User: The target is an OmpR/PhoB-type domain-containing protein from Arcobacteraceae: MYYFDSKTITFNNCVVALTKKELEVLDILCKNINKNISYEYLKDIVWINKNISDSTVQNVVSRLKKKLDDINIENISNFGYVLKK
The starting antibody Fv, numbered sequentially along each chain: VH: EVQLEESGPELVKPGASVKISCKASGYIDPNRATNWLRQKPGQGLEWIGWVALGKTAYNEKFKDKATLTADTSSSIVYMHLSSLTSDDNAVYFCTRKSKDDKNTYWGEGTLLTVSS VL: DILMTQTPLSLPVSLGDQASISCRSSQSLLHIFGFTSLEWYLQKPGQSPTLLIYKASNRASGVPDRFSGSGSGTDFTLKISRVEAEDLGVYYCFQTFGLRSTFGAGTKLEVK

Advisor: All structures here, and all verdicts on whether binding rises, falls or holds, are computed rather than measured.

User: Heavy Lys55 forms a salt bridge with target Asp5 and lies against target Val15. Is heavy K55S tolerated without loss of affinity?

Advisor: No, predicted affinity falls sharply, and no reliable binding pose emerges. Serine is short and uncharged, so it probably replaces neither interaction. The starting design remains the template, meaning the best design so far.

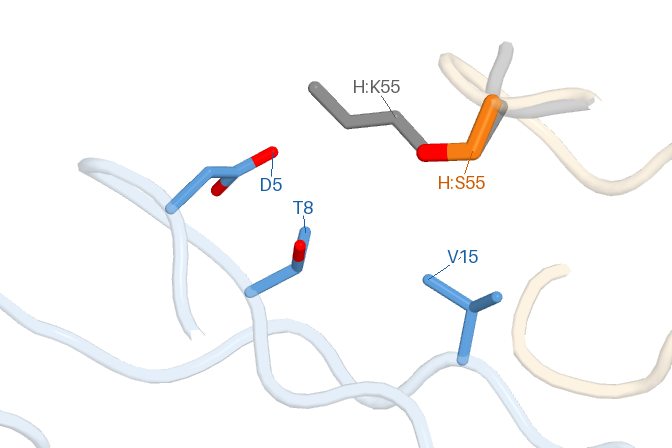
Heavy K55S overlaid on the template's pose near target Asp5, Thr8 and Val15, with the old side chain gray, the new one orange and target residues blue. The close-ups each come from a single predicted structure, whose polar contacts are dashed; the description keeps to bonds found in a majority of the models.

User: Heavy Arg32 hydrogen-bonds to the target's Asn12 backbone and touches Cys14, while light Phe33 nestles among target Phe11, Cys30, Ile71 and Leu83. What does heavy R32H/light F33I do to affinity?

Advisor: It reduces predicted affinity, so the template stays. Heavy His32 keeps only the Cys14 contact, and light Ile33 no longer reaches Cys30. Isoleucine may underfill this hydrophobic patch, though either replacement could be responsible.

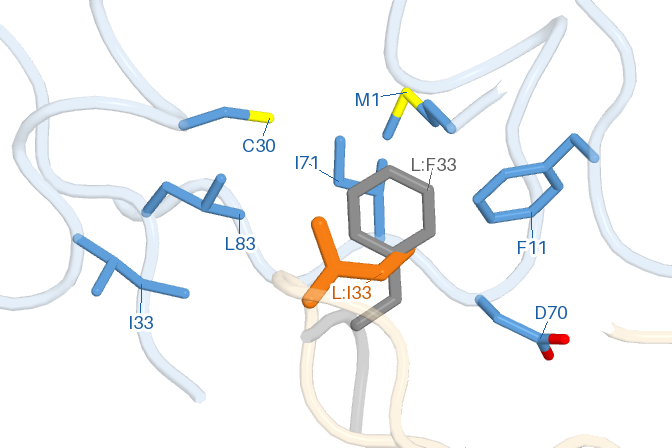
Light F33I with target Phe11, Cys30, Ile71 and Leu83.

User: Heavy Lys97 only grazes target Asn13. Does heavy K97R make the binder stickier?

Advisor: No, the mutant is modelled as about equally sticky and is not kept. Arginine makes no lasting target contact, so this likely just exchanges positive charges at a lightly used position.

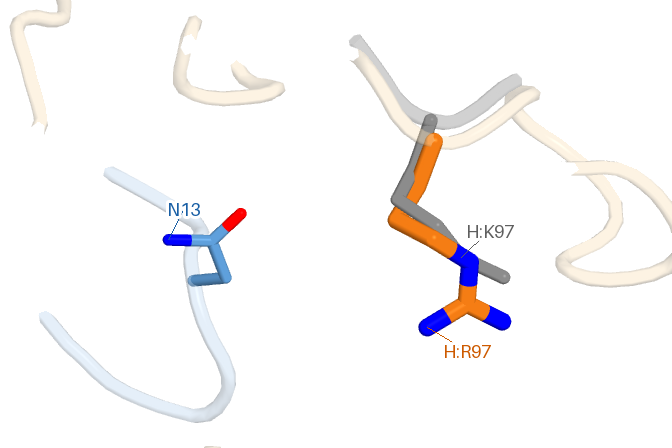
Heavy K97R with target Asn13.

User: Light Leu99 rests on target Tyr3 and hydrogen-bonds to it through its own backbone. Can you tell me whether light L99G improves or worsens binding?

Advisor: It greatly worsens predicted binding, leaving no dependable pose, and is dropped. Glycine offers Tyr3 no side chain and may also loosen the loop.

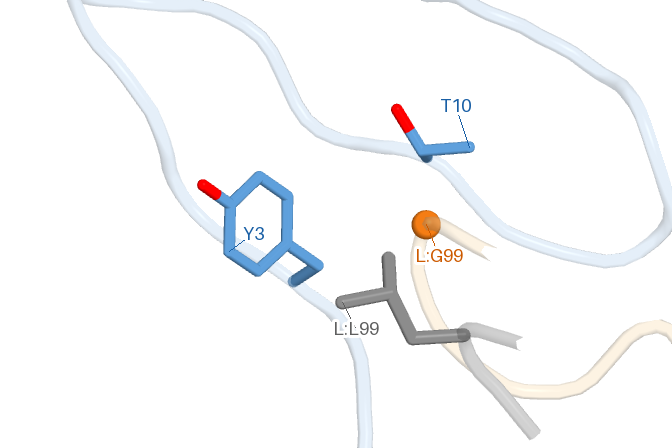
Light L99G with target Tyr3 and Thr10.

User: Light Phe97 lies against target Met1. Is light F97Y tolerated?

Advisor: Yes, with predicted affinity about unchanged, so the template stands. Tyrosine keeps the contact, and a hydrogen bond appears between its backbone and that of Met1. The shared aromatic ring probably explains the tolerance.

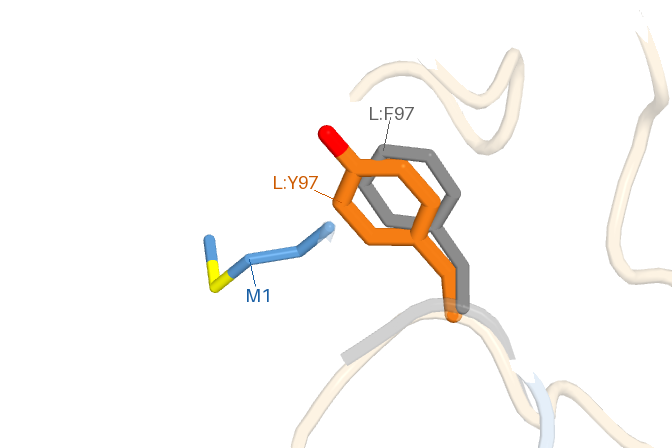
Light F97Y with target Met1.

User: Light Thr96 hydrogen-bonds to target Asn12 and touches both it and Asn13. Heavy Arg32 meets the same Asn12 and Cys14. What does heavy R32E/light T96K do to affinity?

Advisor: It leaves predicted affinity roughly alone, and neither replacement is kept. Both positions lose their hydrogen bonds to Asn12 but stay against the target, while light Ser101 gains one to target Asn13. The lost bonds seem dispensable, although compensation could mask a cost.

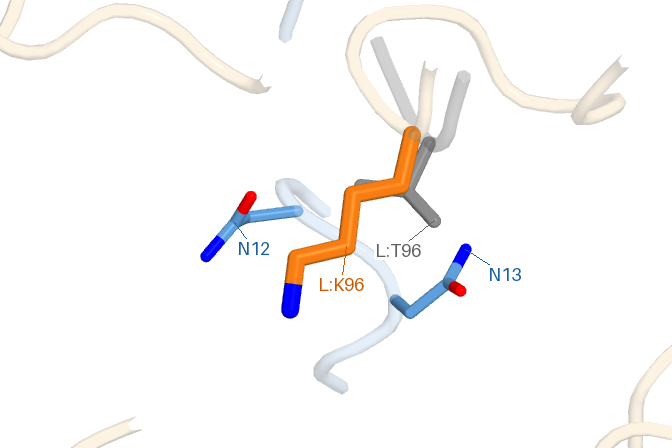
Light T96K with target Asn12 and Asn13.

User: Heavy Lys99 just brushes target Asp69, and light Leu99 holds target Tyr3. Does heavy K99Q/light L99P make the binder stickier?

Advisor: No, it is predicted to be less sticky and is set aside. Neither new residue keeps steady contact with the target. Losing the leucine against Tyr3 would fit the glycine result, but removing a positive charge near Asp69 may contribute.

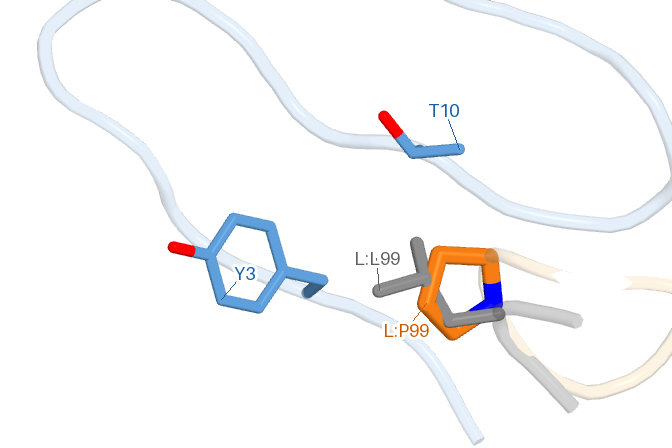
Light L99P with target Tyr3 and Thr10.

User: Heavy Asn31 pairs backbone to backbone with target Val15 and sits snugly against Val15 and Val16. Does heavy N31R improve or worsen binding?

Advisor: It worsens predicted binding considerably, so asparagine stays. The backbone bond survives, but the packing on both valines goes, as do hydrogen bonds from heavy Arg32 and Asn35 to target Asn12 and Asn13. The long arginine probably fits poorly along this strand and disturbs its neighbors.

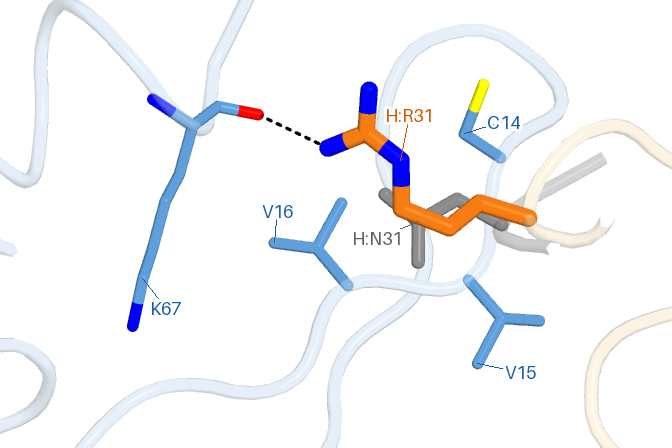
Heavy N31R with target Cys14, Val15, Val16 and Lys67.

User: Back at light Thr96, which meets target Asn12 and Asn13, is light T96E tolerated?

Advisor: No, predicted affinity drops steeply, no convincing pose is found, and the mutant is discarded. Since the lysine-bearing double mutant held up, length or the lost hydrogen bond alone seems an unlikely cause. A negative charge may be unwelcome here.

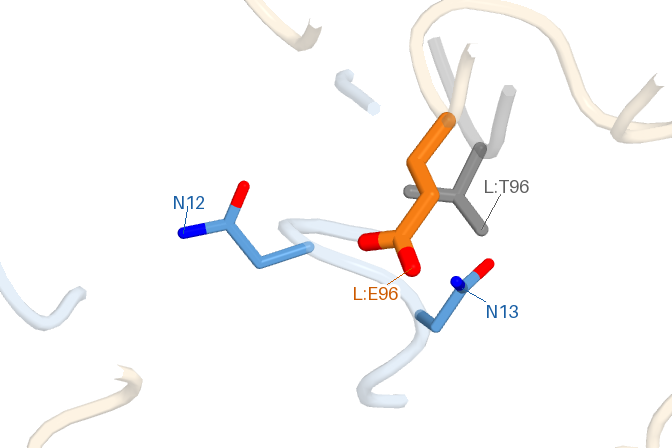
Light T96E with target Asn12 and Asn13.

User: Heavy Asp101 sits close to the like charge of target Asp70, and light Phe33 occupies the hydrophobic patch around target Phe11. What does heavy D101L/light F33L do to affinity?

Advisor: It reduces predicted affinity severely, with no trustworthy pose, so the template holds. Removing the repulsion might be expected to help, which casts suspicion on the lost ring at light 33. Still, leucine might also suit heavy 101 badly.

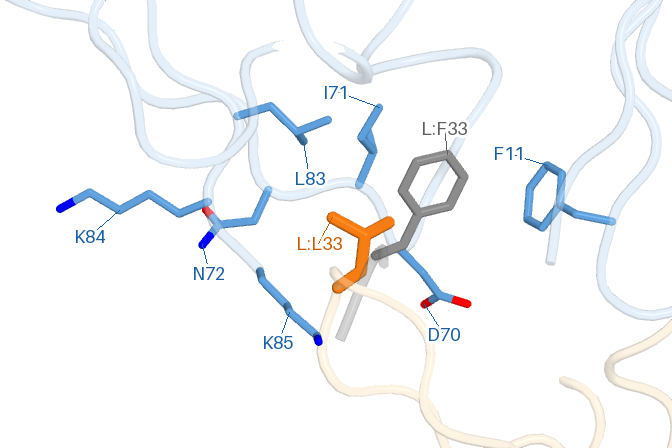
Light F33L overlaid on the template's pose near target Phe11, Ile71 and Leu83.

User: Does heavy D101Y, replacing that same aspartate beside target Asp70, make the binder stickier?

Advisor: Yes, it is predicted to be stickier, and this mutant becomes the template. Heavy Tyr101 hydrogen-bonds to target Asn12 and Asp70 and leans on Cys14 and Asp70. The gain likely comes from exchanging repulsion for a ring that packs and a hydroxyl that bonds. It comes despite heavy Arg32 and light Leu99 losing their hydrogen bonds.

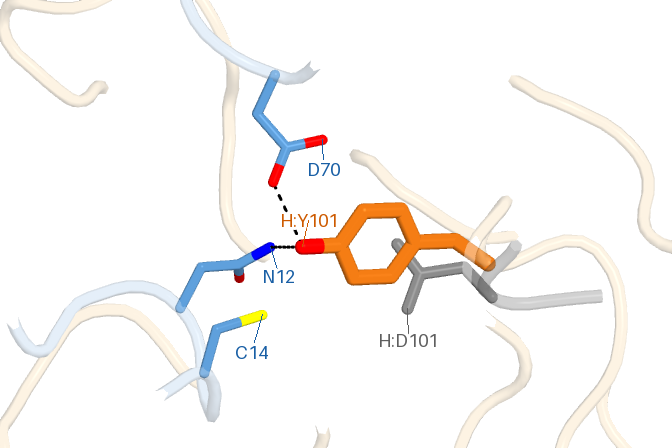
Heavy D101Y with target Asn12, Cys14 and Asp70.

User: In this template, light Phe35 covers target Phe11 and Asn12. Does light F35L improve or worsen binding?

Advisor: It worsens predicted binding and is not adopted. Leucine touches target Asn12 and Asp70 but loses Phe11, and heavy Tyr101 loses its bond to Asn12. The aromatic ring probably both reaches Phe11 and steadies the surrounding contacts.

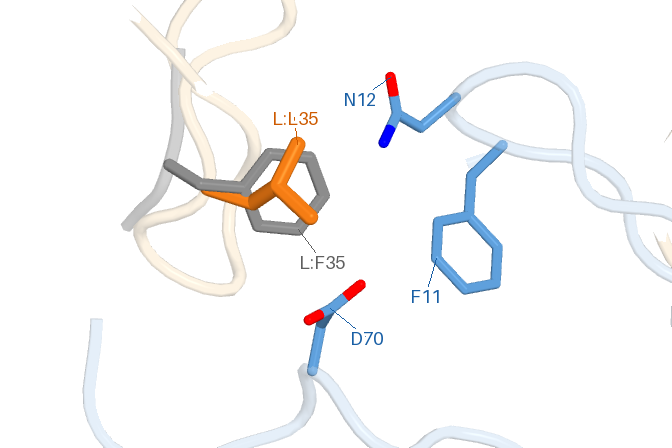
Light F35L with target Phe11, Asn12 and Asp70.

User: Light His31 touches target Met1 and hydrogen-bonds to its backbone, while light Thr96 engages target Asn12 and Asn13. Is light H31E/T96N tolerated?

Advisor: No, much predicted affinity is lost, and the template is unchanged. Light Glu31 only skims target Met1, Phe11 and Asn12. Light Asn96 still bonds to Asn12 but lets go of Asn13, and heavy Tyr101 loses its bond to target Asp70. The weaker hold on Met1 is a plausible cause, though the replacements cannot be separated.

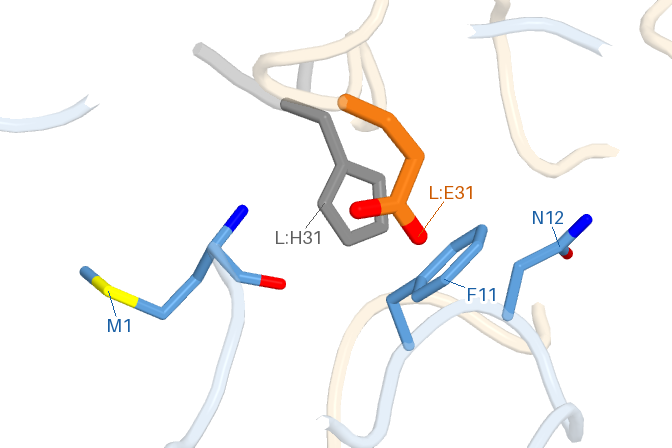
Light H31E with target Met1, Phe11 and Asn12.

User: Heavy Lys99 still hardly reaches target Asp69, and light Phe97 now has both packing and a backbone bond with target Met1. What does heavy K99H/light F97D do to affinity?

Advisor: It reduces predicted affinity heavily, so neither is carried forward. Heavy His99 gains a hydrogen bond to Asp69, while light Asp97 keeps the backbone bond but stops packing on Met1. A small acid likely suits methionine poorly, consistent with tyrosine being tolerated there, but histidine may share the blame.

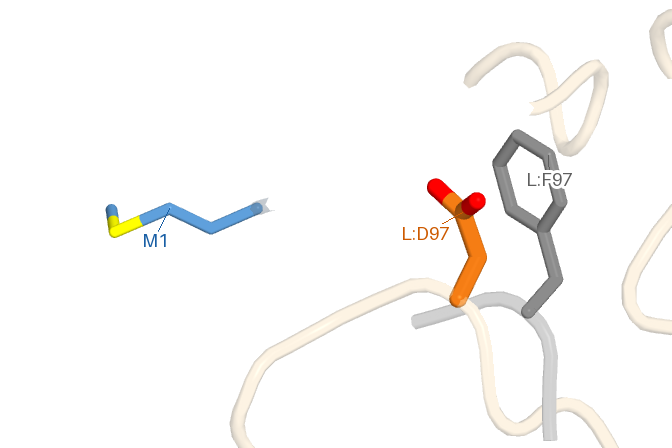
Light F97D with target Met1.

User: Heavy Leu53 rests on target Val15, and heavy Lys99 remains at the fringe of target Asp69. Does heavy L53R/K99R make the binder stickier?

Advisor: Yes, it is modelled as stickier and becomes the template. Heavy Arg53 keeps the Val15 contact, hydrogen-bonds to that residue's backbone and extends to target Ala17. Heavy Arg99 forms a salt bridge with Asp69 and bonds to the target's Lys66 backbone. Arginine's reach and hydrogen-bond donors plausibly help at both sites, though neither replacement can be credited alone.

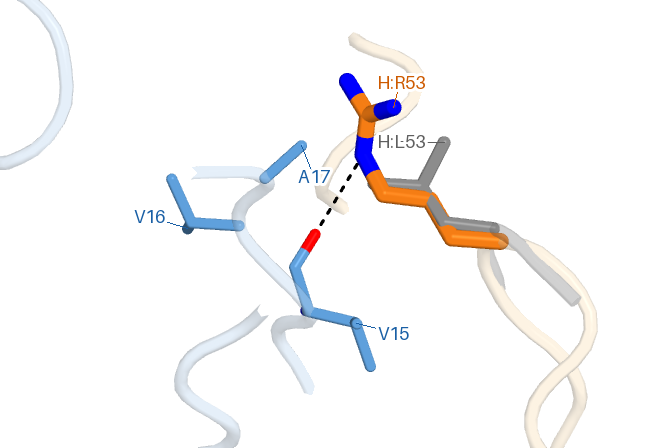
Heavy L53R with target Val15, Val16 and Ala17.

User: Which design is best overall?

Advisor: The one with heavy L53R/K99R/D101Y and the original light chain. It is predicted to bind better than the start, with moderate confidence in the modelled interface.

Its sequence is: VH: EVQLEESGPELVKPGASVKISCKASGYIDPNRATNWLRQKPGQGLEWIGWVARGKTAYNEKFKDKATLTADTSSSIVYMHLSSLTSDDNAVYFCTRKSRDYKNTYWGEGTLLTVSS VL: DILMTQTPLSLPVSLGDQASISCRSSQSLLHIFGFTSLEWYLQKPGQSPTLLIYKASNRASGVPDRFSGSGSGTDFTLKISRVEAEDLGVYYCFQTFGLRSTFGAGTKLEVK

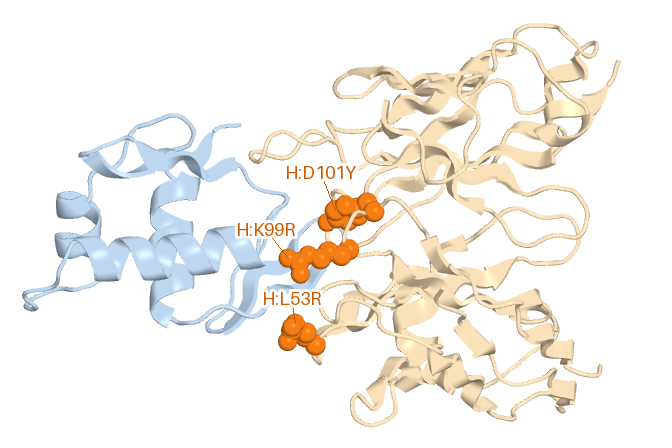
The whole final complex, with the target pale blue, the binder pale orange and side chains that differ from the start as orange spheres.

User: What does this target want from a binder?

Advisor: The predictions favor a close fit along target Asn12 to Val16, where heavy Asn31 and Ala33 pair with the backbone, and heavy Asn35, light Ser37 and light Thr96 supply side-chain hydrogen bonds.

For the target's hydrophobic surface, they favor phenylalanine at light 33 and 35 around Phe11, an aromatic ring at light 97 and histidine at light 31 against Met1, and leucine at light 99 against Tyr3. The target's acids are best met with positive charges or hydrogen-bond donors: lysine at heavy 55 for Asp5, and tyrosine at heavy 101 for Asp70, alongside light Lys55. Arginines at heavy 53 and 99, reaching Val15 and Asp69, are favored as a pair.

The predictions argue against shortening heavy Lys55, stripping light Leu99 of its side chain, swapping the light-chain rings for smaller side chains, and placing arginine at heavy 31 or an acid at heavy 101 or light 96. Acids at light 31 and 97 also look risky, although that evidence, like the evidence on light 33, comes only from double mutants.